How can one binder cover a patch of nonpolar side chains while accommodating the charged residues around it? That is the problem this site on an Ig-like domain-containing protein from Fusarium poses for a nanobody. All structures and outcomes here are computed, and none is measured.

Target sequence: MSSLPKHFIIVVNGQHVTKPENDRDEIRPAQVGEKPATFELNENRLISGDWAMGCSKLEGQVPGTRTPSLAVFWFRRGQAEELYPVYLKEGDNGPQLRFACNPVDEEGRPLAVLNKQLLCYTSDNSEPGATVEIVPSED

Starting nanobody: EVQLVESGGGLVQPGRSLTLSCAASGFISRIIFVGWYRQAPGKQRELVAAIIESTDTYADSVKGRFTISRDNAKNSIYLQMNSLRPEDTALYYCAALGAYHSAFYWGQGTQVTVSS

Backbone model:
């Protein structure tokens, strides 16, 4: 039994994660803003409409390296296999979304934000970390 | 085909400056991410600085000393490195991500060595 709502929005430091409105692009950086995206988590894929959100496997194409991803991206849903999984971790303070950032990362990392850009942490310095809230979405 | 070529590396004394350049050939698609990474011997490659759309970001270890910039007219990306330290010694790579075809491009790297 999961405490994650079937549909939800994500709030990072009091700002909504927003979905791209550009319909020509296949990849966009993930950002916060005013209009919330509505998400569902399906088989470790974080989905909003025609988009999936996560850390990109494309940075891991350099042979012999596990380069951590800094930025979180939106990919078109049909290209969601190019993103690392997003895991649900049930904690004492409710559900947490954890973003895998390399091919062997089964723990995942929380979201962060810098100047409206969503990031996943690439270092051990988690302070000051972002406050991430999962809010049920009403349809 | 897009190729990224770094230049500007070399041997410098601590406290000095270097400017790295990254030129893109045949690069005419929308770029949504450009970055400089570095890899020291025996360590994982790490992001040093990036421009994500209009937002600059930096690793904590270089903040205040390094500046990333982009010249769209010259199809080039730069890393200004000031107050260099021995721990900045690494092979530096530029990278770019285009908005189409999920293509992440890498350069071959340029060596920066900071030593007395």

Numbering is sequential along each chain, not by an antibody scheme. Every edit is in the binder, and each variant is built from and compared with the template, the best design so far. Initially, binder Ile32 (CDR1) and Leu97 (CDR3) both meet target Ile27 and Phe73, while binder Glu53 (CDR2) pairs with target Arg28.

What happens with isoleucine 32 to valine, threonine 55 to glutamate and leucine 97 to phenylalanine?

Prediction: Modelled binding is weaker, with no reliable pose. Shrinking one side chain and enlarging another may spoil the fit over target Ile27 and Phe73, while position 55 brings a charge beside target Asn115.

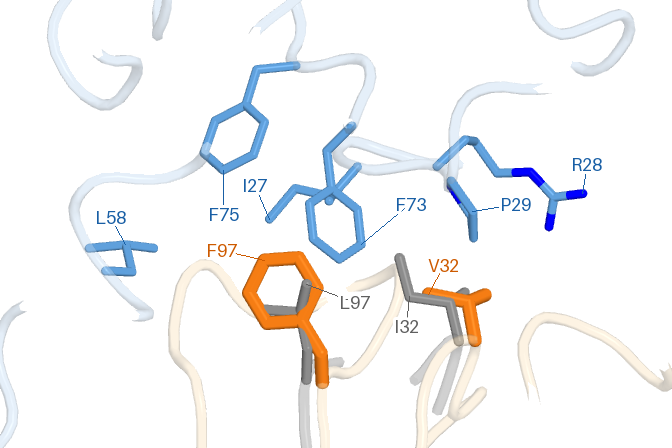
Isoleucine 32 to valine and leucine 97 to phenylalanine near target Ile27 and Phe73, with old side chains gray, new ones orange and target residues blue. Throughout, dashed lines are the polar contacts of just the one model drawn; some don't hold up in repeat predictions, and the text doesn't count them.

What about arginine 30 to glutamine, leucine 97 to tryptophan and phenylalanine 104 to valine?

Prediction: The variant scores far below the template, and its placement is uncertain. Glutamine cannot keep the salt bridge to target Asp25, tryptophan may crowd target Ile27 and Phe73, and valine offers less surface to target Leu58 and Glu59.

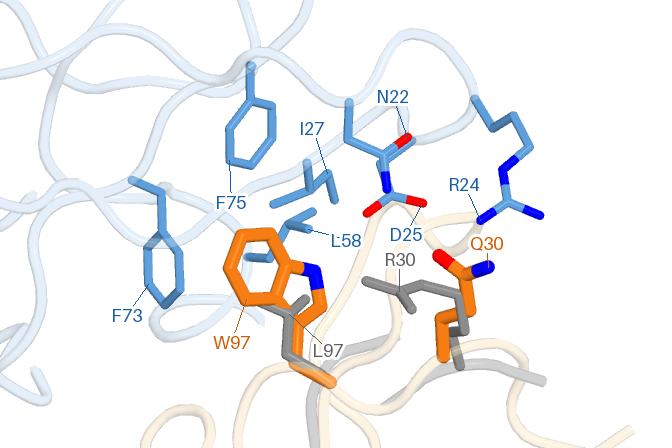
Leucine 97 to tryptophan and arginine 30 to glutamine, overlaid on the template's pose near target Asp25, Ile27 and Phe73.

How do glutamate 53 to glycine, alanine 99 to serine and phenylalanine 104 to leucine fare?

Prediction: They are expected to reduce affinity greatly. No dependable pose emerges, but glycine removes the charge facing target Arg28, serine adds polarity beside target Asp25, and leucine replaces the ring against target Leu58.

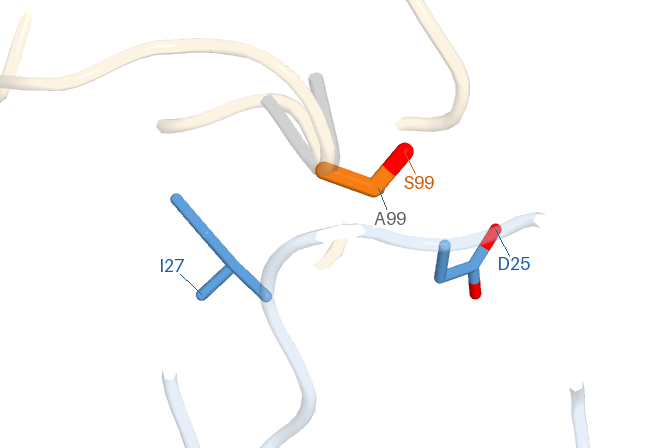
Alanine 99 to serine, overlaid on the template's pose beside target Asp25 and Ile27.

What follows from isoleucine 32 to tryptophan and alanine 99 to methionine?

Prediction: Computed binding is much weaker, and the pose is unresolved. Binder Ala99 forms backbone hydrogen bonds with target Glu26 and Ile27, and binder Ile32 lies against the same stretch. Two bulkier residues may hinder that close approach.

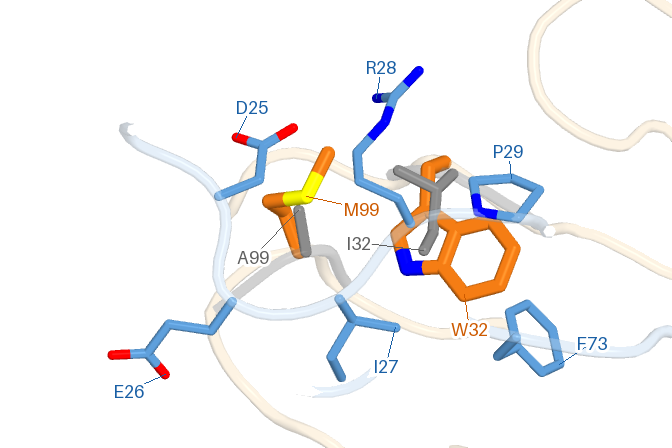
Isoleucine 32 to tryptophan and alanine 99 to methionine, overlaid on the template's pose near target Glu26, Ile27 and Phe73.

What comes of arginine 30 to serine, isoleucine 32 to phenylalanine and serine 54 to glutamate?

Prediction: This is expected to be a much stronger binder, and it becomes the template. Binder Phe32 keeps isoleucine's partners, target Ile27, Arg28, Pro29 and Phe73, and may cover them better. Removing binder Arg30 sacrifices the salt bridge to target Asp25 but takes a positive charge away from target Arg28. Positions 30 and 54 make no lasting contact. The pose also shifts, bringing binder Thr55 against target Leu114 and binder Tyr100 against target Asp25, and no edit can be credited alone.

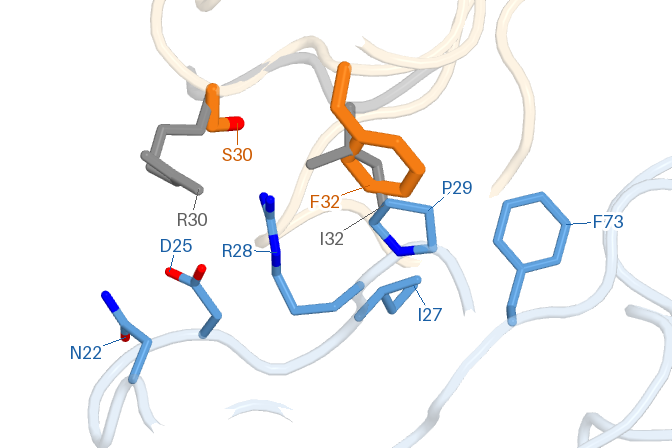
Isoleucine 32 to phenylalanine and arginine 30 to serine near target Asp25, Arg28, Pro29 and Phe73.

What about glutamate 53 to tryptophan, aspartate 56 to phenylalanine and leucine 97 to methionine?

Prediction: The variant scores far below the template and cannot be placed reliably. Losing the salt bridge to target Arg28 may matter, as may a more flexible chain against target Ile27 and Phe73. Binder Asp56 only grazes target Leu114.

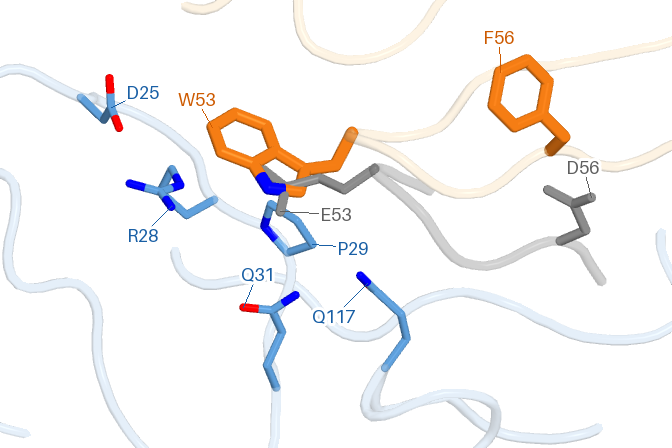
Glutamate 53 to tryptophan and aspartate 56 to phenylalanine near target Arg28, Pro29 and Gln117.

How do threonine 55 to tyrosine and phenylalanine 104 to isoleucine fare?

Prediction: Modelled binding is much weaker, with no trustworthy pose. Tyrosine may be too large where threonine meets target Leu114 and Gln117, and isoleucine may not span target Leu58, Glu59 and Phe73 as the ring does.

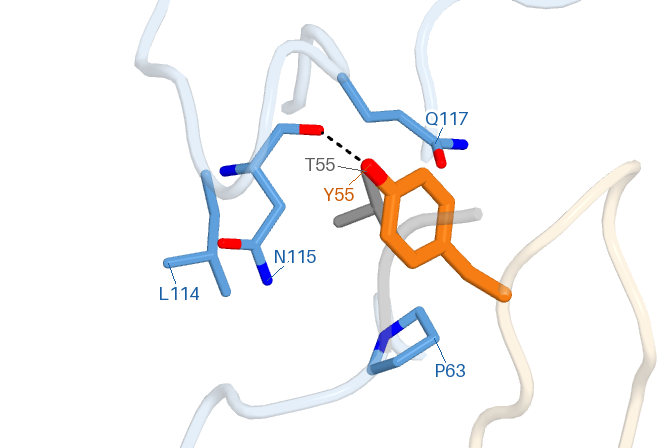
Threonine 55 to tyrosine beside target Leu114, Asn115 and Gln117.

What happens with isoleucine 52 to proline, alanine 103 to methionine and phenylalanine 104 to tyrosine?

Prediction: A much weaker binder is expected, its placement unclear. Proline may distort CDR2 where it meets target Pro29 and Gln117, while the other edits add bulk and a hydroxyl near target Leu58.

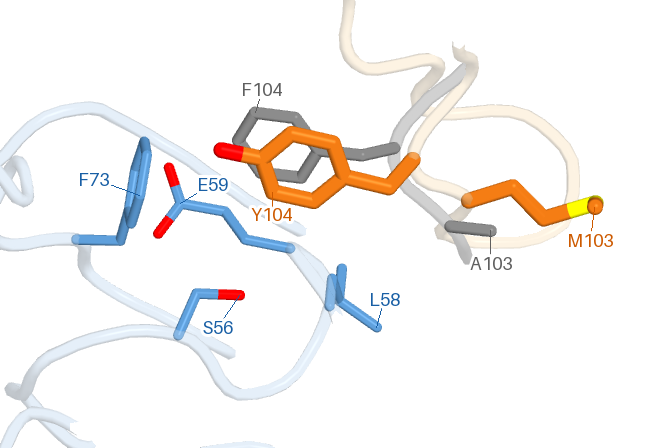
Phenylalanine 104 to tyrosine and alanine 103 to methionine, overlaid on the template's pose near target Leu58, Glu59 and Phe73.

What follows from serine 102 to proline and alanine 103 to glutamate?

Prediction: The pair is expected to enhance affinity, and both edits join the template. Serine only brushes target Leu58, whereas proline rests against target Gln79 and may stiffen CDR3. Position 103 still hardly reaches target Leu58. The gain comes despite binder Tyr100 losing a hydrogen bond to target Asp25 and binder Phe104 losing its packing against target Phe73.

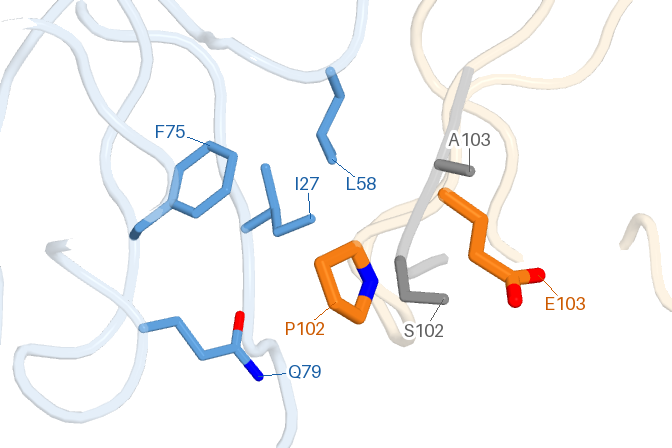
Serine 102 to proline and alanine 103 to glutamate near target Leu58, Phe75 and Gln79.

What comes of phenylalanine 32 to aspartate and threonine 57 to leucine?

Prediction: Computed binding is much weaker. Binder Asp32 gains a salt bridge to target Arg28 and still meets target Pro29, but abandons target Ile27 and Phe73. Position 57 trades a glancing contact with target Leu114 for packing against target Leu119. These new contacts apparently cannot replace the ring's nonpolar cover.

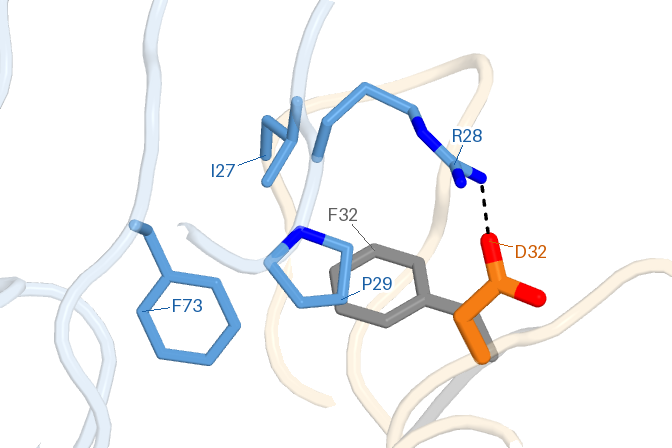
Phenylalanine 32 to aspartate among target Ile27, Arg28, Pro29 and Phe73.

What about alanine 99 to glycine, proline 102 to serine and phenylalanine 104 to leucine?

Prediction: This variant scores far below the template, without a settled pose. Glycine and serine may loosen CDR3 where it meets target Asp25 and Gln79, while leucine offers less surface to target Leu58 and Glu59.

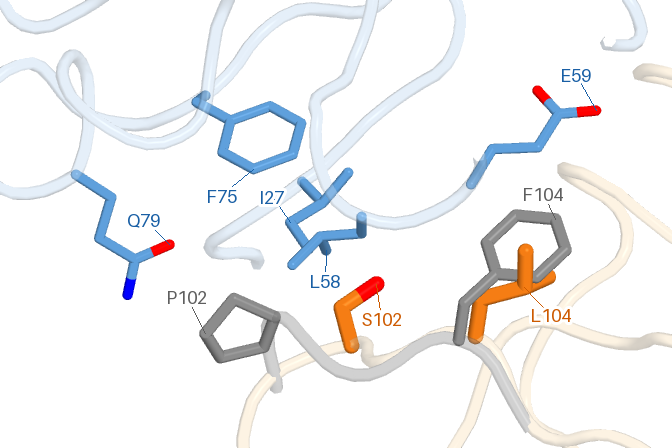
Proline 102 to serine and phenylalanine 104 to leucine, overlaid on the template's pose near target Leu58, Glu59 and Gln79.

How do phenylalanine 32 to glutamine, threonine 55 to asparagine and glycine 98 to valine fare?

Prediction: They are expected to reduce affinity sharply, and the new contacts are uncertain. Glutamine may suit the nonpolar patch poorly, asparagine may disturb the hydrogen bond to target Asn115, and valine may crowd the loop near target Ile27.

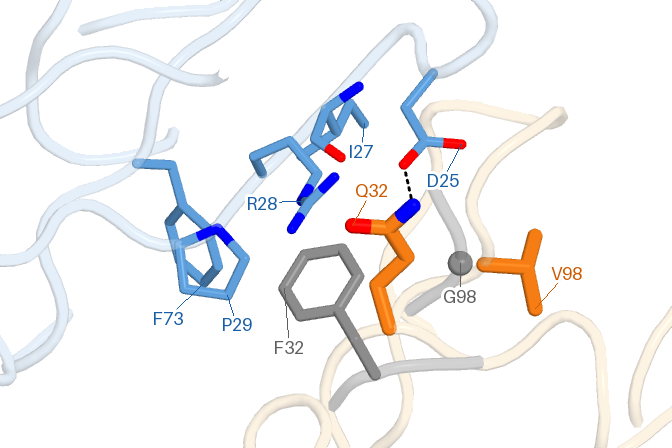
Phenylalanine 32 to glutamine and glycine 98 to valine near target Ile27, Pro29 and Phe73.

What happens with glutamate 54 to aspartate, leucine 97 to threonine and alanine 99 to glycine?

Prediction: A weaker binder is expected. Threonine keeps target Phe73 but loses target Ile27, and glycine preserves the backbone hydrogen bonds but gives up packing against target Asp25. Position 54 stays peripheral. The losses seem to outweigh new contacts from binder Phe33 and Phe104 to target Ala71 and Phe73, respectively.

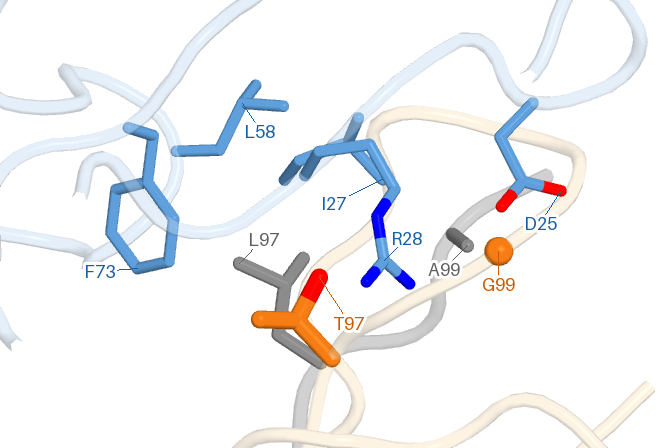
Alanine 99 to glycine and leucine 97 to threonine near target Asp25, Ile27 and Phe73.

What follows from glutamate 54 to tyrosine and glutamate 103 to tryptophan?

Prediction: Modelled binding is much weaker. Neither position makes much contact before or after. Binder Thr55 loses its hydrogen bond to target Asn115, but the contacts hardly explain so large a drop.

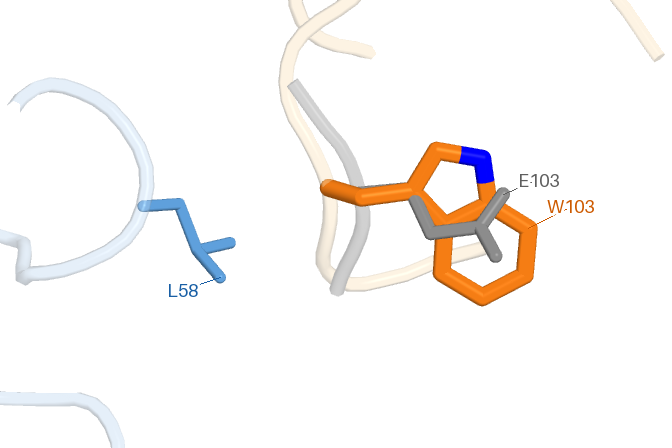
Glutamate 103 to tryptophan beside target Leu58.

What comes of alanine 99 to valine and tyrosine 100 to tryptophan?

Prediction: Expected affinity is about unchanged, and the template stays. Valine retains alanine's backbone hydrogen bonds and its contact with target Asp25. Tryptophan only skims target Arg24 and Asp25, where tyrosine packs, a loss perhaps offset by binder Pro102 reaching target Leu58.

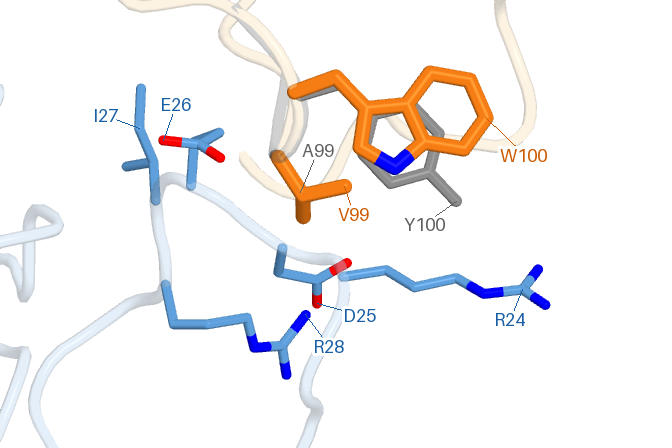
Alanine 99 to valine and tyrosine 100 to tryptophan near target Arg24, Asp25 and Glu26.

What about isoleucine 52 to leucine, glutamate 53 to alanine and leucine 97 to aspartate?

Prediction: The variant scores far below the template, with no reliable placement. Alanine forfeits the salt bridge to target Arg28, aspartate would put a charge against target Ile27 and Phe73, and leucine may fit target Pro29 differently.

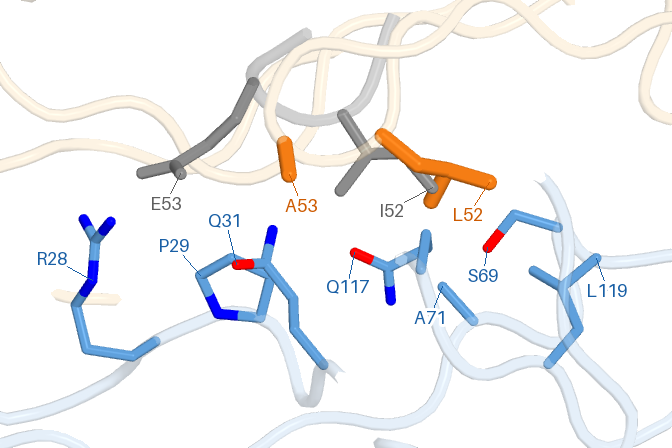
Isoleucine 52 to leucine and glutamate 53 to alanine, overlaid on the template's pose near target Arg28, Pro29 and Gln117.

Which design ranks highest?

It carries Ser30, Phe32, Glu54, Pro102 and Glu103, and its predicted binding is much stronger than the start's, with a confidently modelled interface.

Final sequence: EVQLVESGGGLVQPGRSLTLSCAASGFISSIFFVGWYRQAPGKQRELVAAIIEETDTYADSVKGRFTISRDNAKNSIYLQMNSLRPEDTALYYCAALGAYHPEFYWGQGTQVTVSS

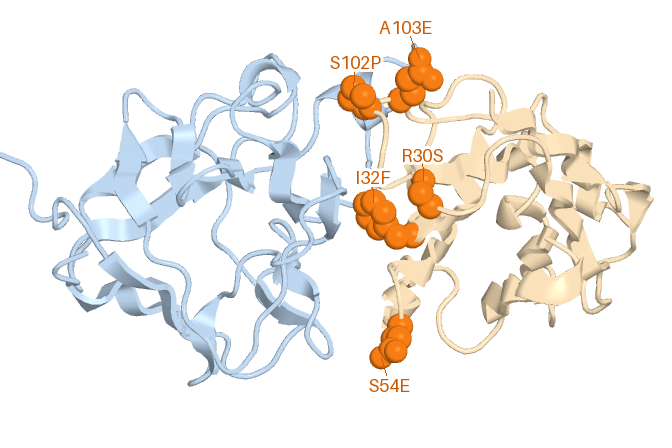
The whole final complex, with the target pale blue, the binder pale orange and side chains that differ from the start as orange spheres.

What does this target want from a binder?

Because the edits come in groups, preferences at single positions are inferences. The predictions favor nonpolar cover for target Ile27 and Phe73 from binder Phe32 and Leu97, with binder Phe104 against target Leu58 and Glu59. In CDR2, they favor nonpolar Ile52 against target Pro29, acidic Glu53 facing target Arg28, and compact, polar Thr55 beside target Asn115. In CDR3, they favor proline at 102 and a small residue at 99, alanine or valine, whose backbone pairs with target Glu26 and Ile27.

They weigh against polar residues or tryptophan at binder positions 32 and 97, replacing binder Glu53 or Phe104, placing large aromatics at both 54 and 103, and possibly a positive charge at 30, close to target Arg28.